Substitutions in an antibody Fv against Rhodobacterales 5-aminolevulic acid synthase

Target sequence: MGRKTMRTAGILAAVLWAGIAQAQDVPVETGVNGGSAVSLYLHPFLTPEEVSTLRVVASNEQALSLFVSSRSGHAALAVSPEDGFVRSGAPVPSAVALGDLPDAAAARMAALAECDKLRKGAAPCVVVLEVAPSS

Starting Fv: VH: QVQLVQSGAEVKKPGASVKVSCKAFGYTFTRYYMHWVRQAPGQGLEWVGWINPNSGETNYAQKFQGRVTMTRDTSISTAYMELSRLRSDDTAVYYCARDDLLLFVLGIWGQGTMVTVSS VL: DIQMTQSPSSVSASVGDRVTIACRASESVDNLLNWYQQRPGKAPQLLIYAADILKSGVPSRFSGSGSGTDFTLTINSLQPEDFATYYCQQTYNKKLTFGGGTKLEIK

Structure prediction before any mutation:
Amino acid sequence: MGRKTMRTAGILAAVLWAGIAQAQDVPVETGVNGGSAVSLYLHPFLTPEEVSTLRVVASNEQALSLFVSSRSGHAALAVSPEDGFVRSGAPVPSAVALGDLPDAAAARMAALAECDKLRKGAAPCVVVLEVAPSS
Amino acid sequence: QVQLVQSGAEVKKPGASVKVSCKAFGYTFTRYYMHWVRQAPGQGLEWVGWINPNSGETNYAQKFQGRVTMTRDTSISTAYMELSRLRSDDTAVYYCARDDLLLFVLGIWGQGTMVTVSS
Amino acid sequence: DIQMTQSPSSVSASVGDRVTIACRASESVDNLLNWYQQRPGKAPQLLIYAADILKSGVPSRFSGSGSGTDFTLTINSLQPEDFATYYCQQTYNKKLTFGGGTKLEIK
């Protein structure tokens, strides 16, 4: 039985058991793109169009360089599961790619924070793409 | 609504300069590159260049290098293209277009600005 | 610079026909090739990106194929609203180049 950290919201009384969302087994495609290490997290909510687009970004050096800046740091793309990445032929406003961050954790946290700020859906944003800089 | 609204038509003499503006609405201006594309009457599309509104970095087509300057003002979400030493063959509709996150895909276009260069 | 050669420059076809438009790059552009439709007096609109990815909302009668230097746009079962000029556009080395356009006229 896992507990969401209740933040110890000042209760030593009965701990309400909340359903804990476990990390999903999300397929990961990894590779090298222009020397950068790329991880693509194929969350089930992604549409075929979105997956195809992300695979181009992950595998094509010029596509990645156009998509996000990662030459001097780490990058991440965060997406709201309910808002999506590309809908109605356009990028969704809450889909956030941020780059040139000092490490992978910083990139993930920054992208997730901005995505969560912009999302309209109730579910928290998730990372769908990570980029570690070349050498 | 996401949209790009351009400044009005211009009539210029050869040798002059023109500065076209493109104001962005409905999205975070600094997150997307802005491109400029022109189309002479009855002709095809010709890419002029792009600007990264966040950094101010630019990249111009070789044909325009030395005559075009792209700038932006992030406080009013506006991009500018200035073309100098105008010639009659610069007569065209000039479009701004937003580079969506999809690989230099020009998904949102302004209405176009007609620039006429006549002696 | 990469040159894009688009053919034919114009085509006349009937409603219901299948039309194929070709685009050739002077050097490989991998799969970074987009297709646009431009109706008279309007700004271009995106149809297909990355060679074969159909933009959401574009009718399924449109399809793209190709990689490297040779690309095609196919319209199956041509409709009256498909009267327009079609442009391919490549991205390579952070620059863009458009093809010369194909004017599609409906008989």

The site on the synthase combined a helical stretch from Glu49 to Phe67, a loop from Phe85 to Ala95, adjoining strands and a helix carrying Glu114. Numbering is sequential along each chain rather than by antibody convention. All structures and binding outcomes here were computed, not measured.

In step 1, light-chain Ser56His/Thr91His sharply reduced predicted affinity. Ser56 had rested against target Ser88, while Thr91 only grazed target Gln62. The variant could not be placed reliably, so crowding by the larger histidines was only a possibility.

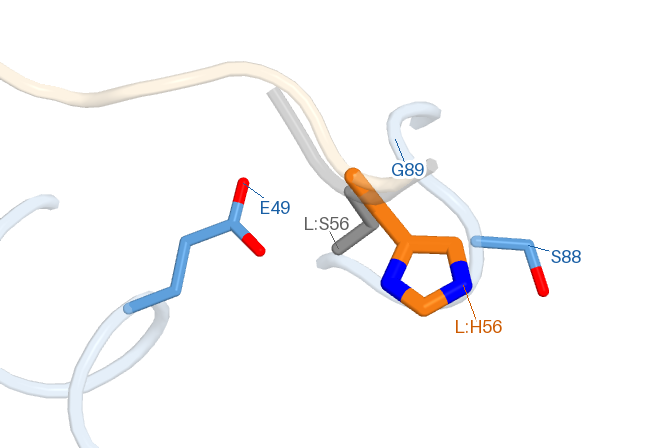
Light-chain Ser56His, old side chain gray and new orange, with target Glu49, Ser88 and Gly89 in blue. In every panel, a dashed line is a polar contact in that particular model; only those that persist from model to model count as bonds in the text.

In step 2, heavy-chain Gly107Trp with light-chain Asn31Asp/Tyr92Phe gave a tighter modelled complex and became the parent sequence. Where glycine had made no lasting contact, tryptophan covered target Val86, Gly89, Ala90 and Pro91. Asp31 hydrogen-bonded to target Asn60, and Phe92 stayed against target Gln62. Burying loop surface under a broad ring plausibly helped, though that substitution was not isolated.

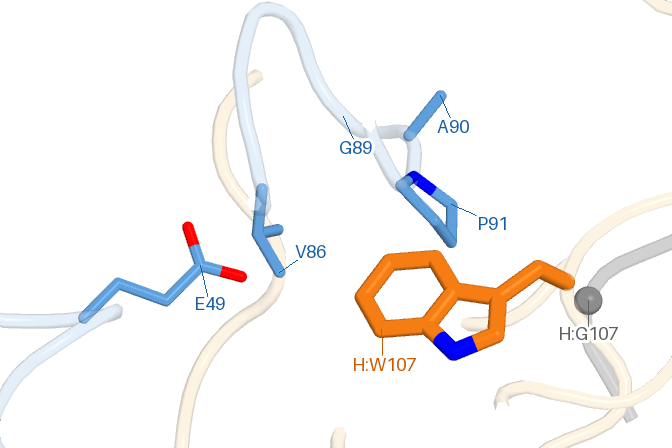
Heavy-chain Gly107Trp with target Val86, Gly89, Ala90 and Pro91.

Step 3, heavy-chain Arg31Ser/Leu102Gln with light-chain Asp31Thr, produced a weaker predicted binder than the parent sequence. Serine lost arginine's hydrogen bonds to the target backbone at Pro93 and Ala95, and threonine lost the bond to Asn60. Gln102 still met target Val57 and Phe67, but a polar amide probably suited them less than leucine.

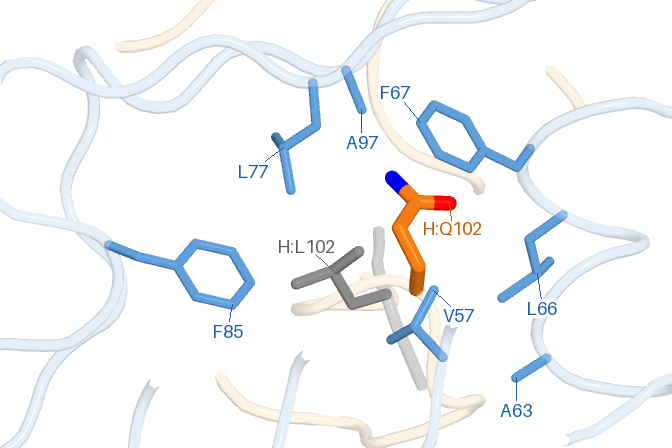
Heavy-chain Leu102Gln with target Val57, Phe67, Phe85 and Ala97.

Introduced in step 4, heavy-chain Asp100Met with light-chain Phe92Tyr was a predicted improvement, and both were kept. Asp100 had merely brushed target Pro91, whereas methionine reached Thr53 and Val86, perhaps favored for being flexible and nonpolar. The restored Tyr92 hardly met target Gln62, but the neighboring light-chain Asn93 regained its backbone hydrogen bond there.

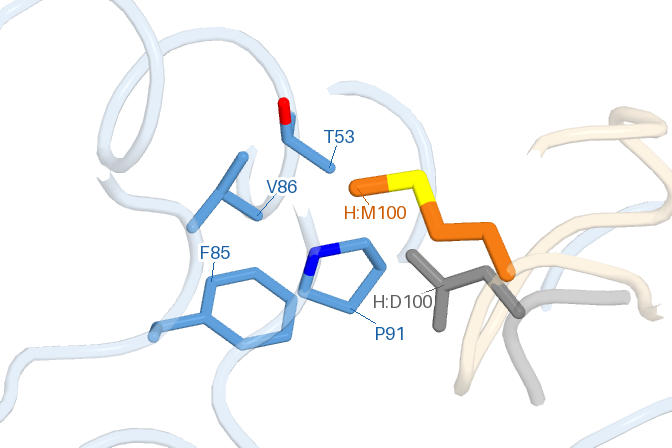
Heavy-chain Asp100Met with target Thr53, Val86 and Pro91.

After light-chain Ala50Val/Ser56Asn in step 5, the modelled grip was much looser. Position 50 still touched target Val56, and position 56 kept its backbone hydrogen bond to target Glu49. Heavy-chain Leu103 lost target Val57, but that hardly explained so large a drop.

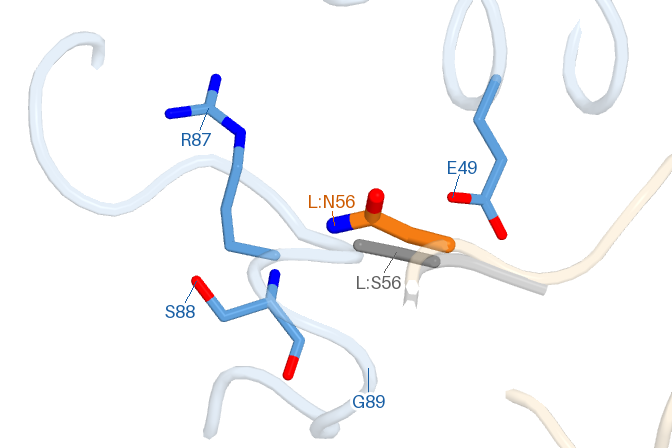
Light-chain Ser56Asn with target Glu49, Ser88 and Gly89.

For step 6, light-chain Leu32Gln/Ile53Gln, the computed verdict was a severely impaired binder. Leu32 had lain against target Asn60, and Ile53 against target Ser52. No dependable binding arrangement emerged, hinting that these polar target residues did not necessarily want polar partners.

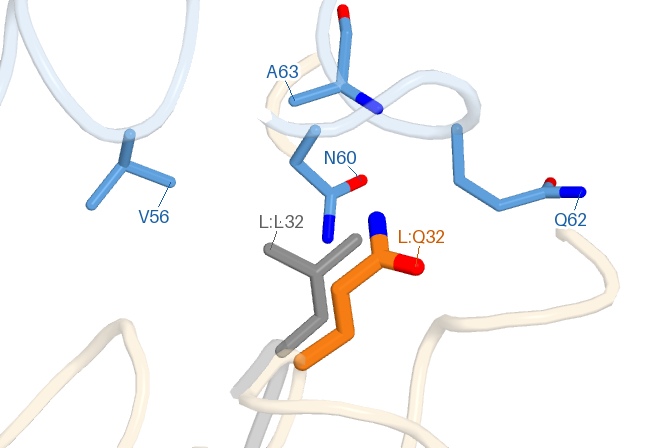
Light-chain Leu32Gln, overlaid on the earlier design's pose, with target Asn60 and Gln62.

In step 7, heavy-chain Arg31Asn/Asp99Pro improved predicted affinity and became the parent sequence. Arg31 by then only skimmed target Val96. The shorter asparagine hydrogen-bonded to target Glu114, as did heavy-chain Thr28, and heavy-chain Leu101 gained target Leu77. Neither residue at 99 made steady contact, although proline may have helped by stiffening CDR-H3.

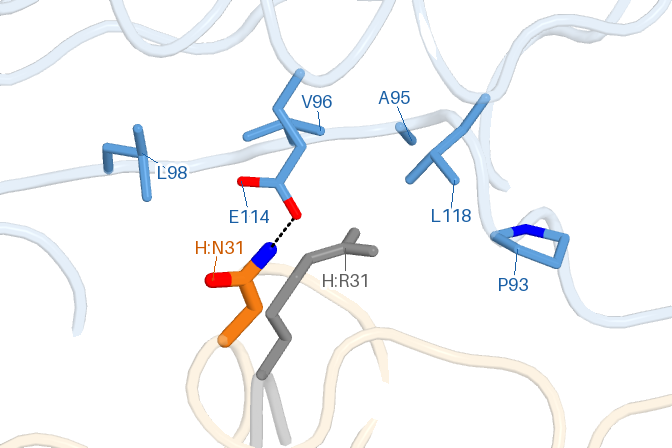
Heavy-chain Arg31Asn with target Pro93, Val96 and Glu114.

With heavy-chain Trp107Ala and light-chain Asp31Asn in step 8, the complex was predicted to bind less tightly. Alanine gave up the ring's contacts with target Gly89, Ala90 and Pro91. Asn31 gained a hydrogen bond to target Asn60 while light-chain Asp30 lost one, so the missing ring seemed the likelier cause.

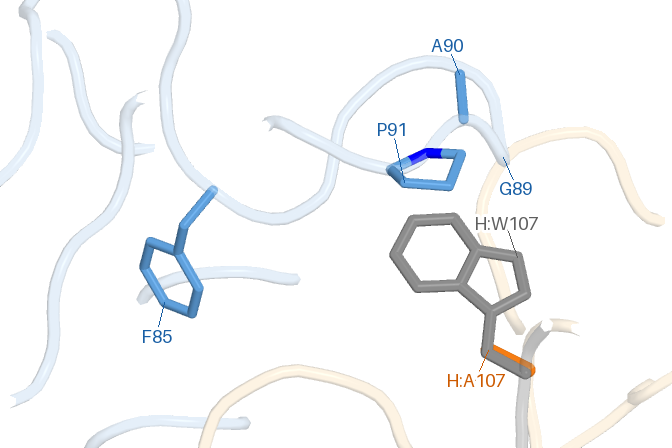
Heavy-chain Trp107Ala with target Gly89, Ala90 and Pro91.

Set against the parent sequence, step 9's heavy-chain Leu103Ile/Phe104His was a weaker predicted binder. Isoleucine kept target Val57 and added Thr53 and Val56, while histidine stayed on Leu66. The more polar ring may have matched that leucine poorly, and light-chain Asn93 also lost its bond to target Gln62.

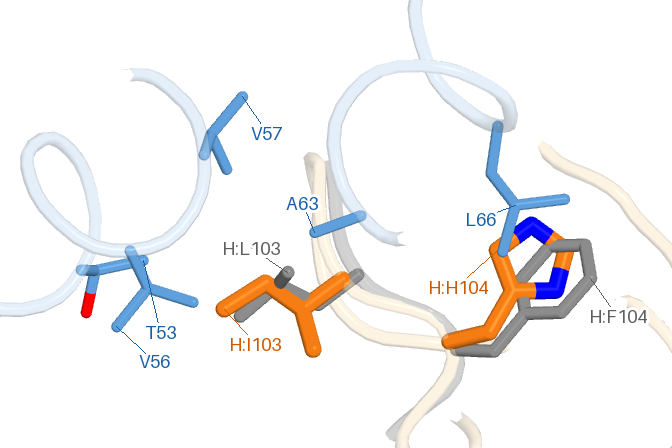
Heavy-chain Leu103Ile/Phe104His with target Thr53, Val56, Val57 and Leu66.

In step 10, heavy-chain Leu101Lys/Phe104Asp was a major setback for computed binding. Leu101 had nestled among target Leu77, Phe85, Ala95 and Ala97; lysine touched only Val96 and Ala97. Aspartate took phenylalanine's place on target Leu66. Both put charges against nonpolar surface, probably at a desolvation cost, and the hydrogen bonds to target Glu114 disappeared.

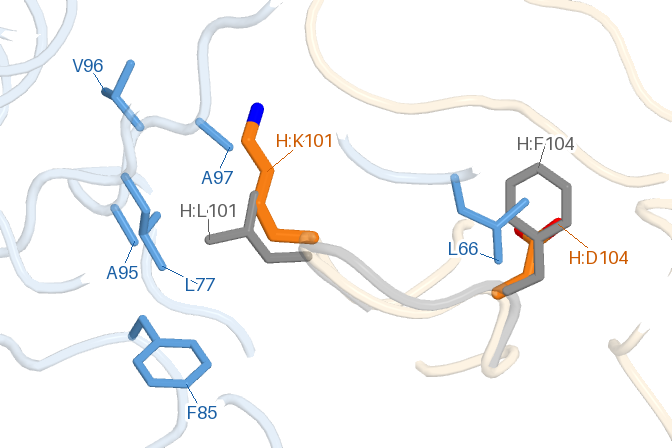
Heavy-chain Leu101Lys/Phe104Asp with target Leu66, Leu77, Phe85 and Ala97.

Light-chain Ile53Tyr/Leu54Asn in step 11 left the predicted grip far looser. Tyrosine retained target Ser52, while asparagine lost a faint touch on target Glu49. Farther away, the heavy chain lost its Glu114 bonds and Leu101's contact with target Leu77, suggesting that the whole Fv had shifted.

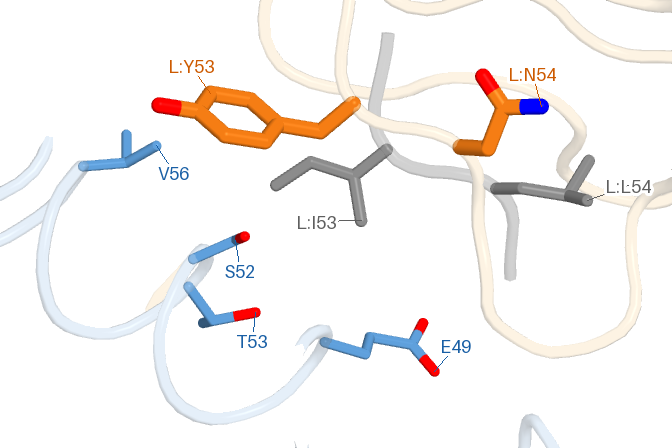
Light-chain Ile53Tyr/Leu54Asn with target Glu49, Ser52 and Thr53.

Step 12 combined heavy-chain Leu101Phe with light-chain Ile53Ser/Asn93Leu, and the predicted verdict was a greatly impaired binder. Phenylalanine may have overfilled leucine's space by target Leu77 and Phe85, serine offered less surface to target Ser52, and Asn93 had bonded through its backbone to target Gln62. Without a trustworthy structure, the cause remained open.

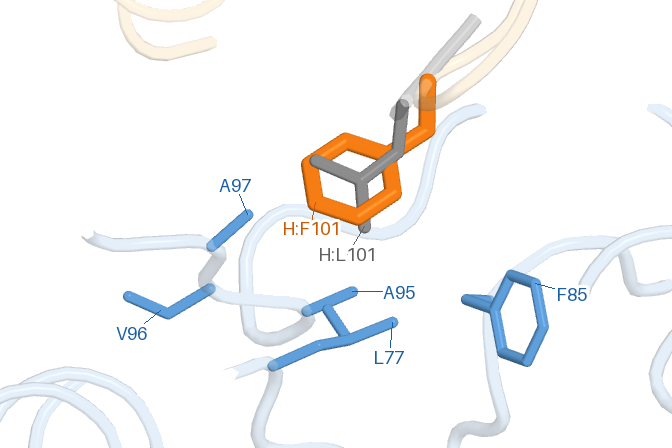
Heavy-chain Leu101Phe with target Leu77, Phe85, Ala95 and Ala97.

After heavy-chain Met100Asp/Phe104Leu in step 13, expected affinity fell steeply. Aspartate lost methionine's contact with target Val86, consistent with step 4. Leu104 met target Ala63 instead of Leu66, so being nonpolar was apparently not enough to preserve that contact.

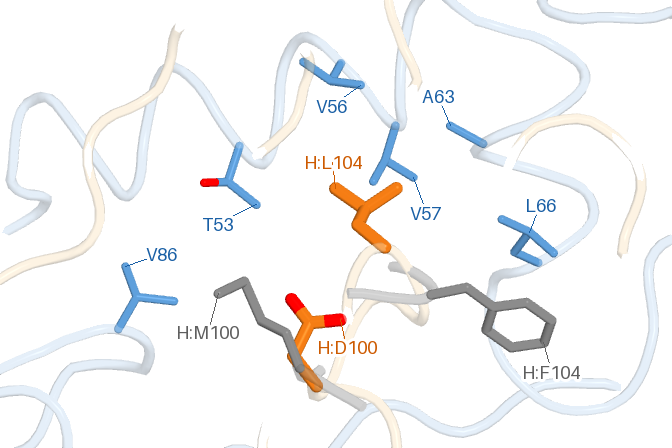
Heavy-chain Met100Asp/Phe104Leu with target Ala63, Leu66 and Val86.

In step 14, heavy-chain Phe104Asn/Trp107Ala gave a complex modelled to bind far less tightly. Asparagine remained on target Leu66, but alanine again left target Gly89 through Pro91. The drop exceeded step 8's, suggesting an added penalty for a polar residue at 104.

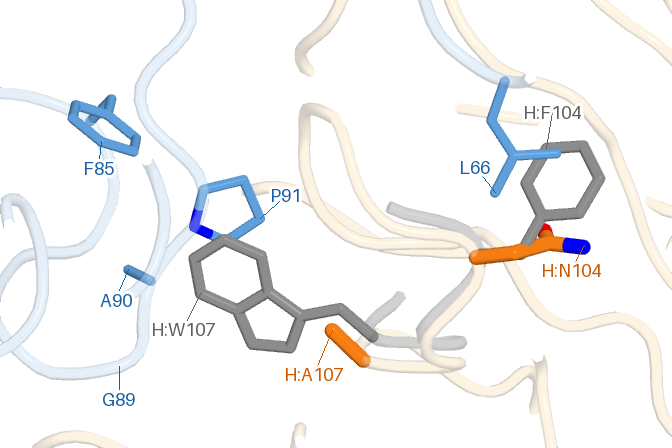
Heavy-chain Phe104Asn/Trp107Ala with target Leu66, Gly89, Ala90 and Pro91.

Step 15, heavy-chain Trp107Leu with light-chain Tyr92Arg, yielded a weaker predicted binder than the parent sequence. Leucine only brushed target Pro91 in the loop tryptophan had covered, and arginine scarcely reached target Gln62, where tyrosine had rested. Losing either aromatic face could have mattered.

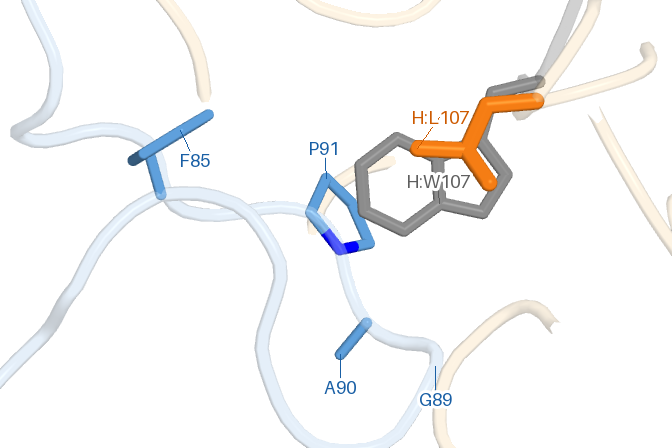
Heavy-chain Trp107Leu with target Gly89, Ala90 and Pro91.

The best design came from step 7 and was predicted to bind far better than the start. It carried heavy-chain Arg31Asn/Asp99Pro/Asp100Met/Gly107Trp and light-chain Asn31Asp.

Final Fv: VH: QVQLVQSGAEVKKPGASVKVSCKAFGYTFTNYYMHWVRQAPGQGLEWVGWINPNSGETNYAQKFQGRVTMTRDTSISTAYMELSRLRSDDTAVYYCARPMLLLFVLWIWGQGTMVTVSS VL: DIQMTQSPSSVSASVGDRVTIACRASESVDDLLNWYQQRPGKAPQLLIYAADILKSGVPSRFSGSGSGTDFTLTINSLQPEDFATYYCQQTYNKKLTFGGGTKLEIK

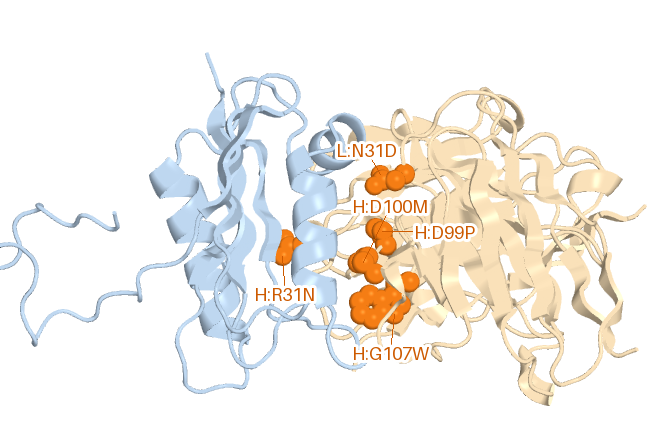
The final complex, target pale blue and binder pale orange, with side chains changed from the start as orange spheres.

Overall, the predictions favored a nonpolar heavy-chain CDR-H3: Met100 on target Val86, Leu101 by target Leu77 and Phe85, Leu102 and Leu103 on target Val57, Phe104 on target Leu66, and a broad Trp107 across target Gly89 to Pro91. Around it, they favored hydrogen bonds from heavy-chain Thr28 and Asn31 to target Glu114, light-chain Asp30 to target Asn60, and light-chain Tyr49 to target Glu49 and Thr53.

They disfavored charged or polar replacements in that nonpolar core, a smaller heavy-chain residue 107, larger side chains at light-chain 50 and 56, and replacing the aliphatic light-chain Leu32 and Ile53. Because substitutions always came in groups, each single-position preference remained an inference.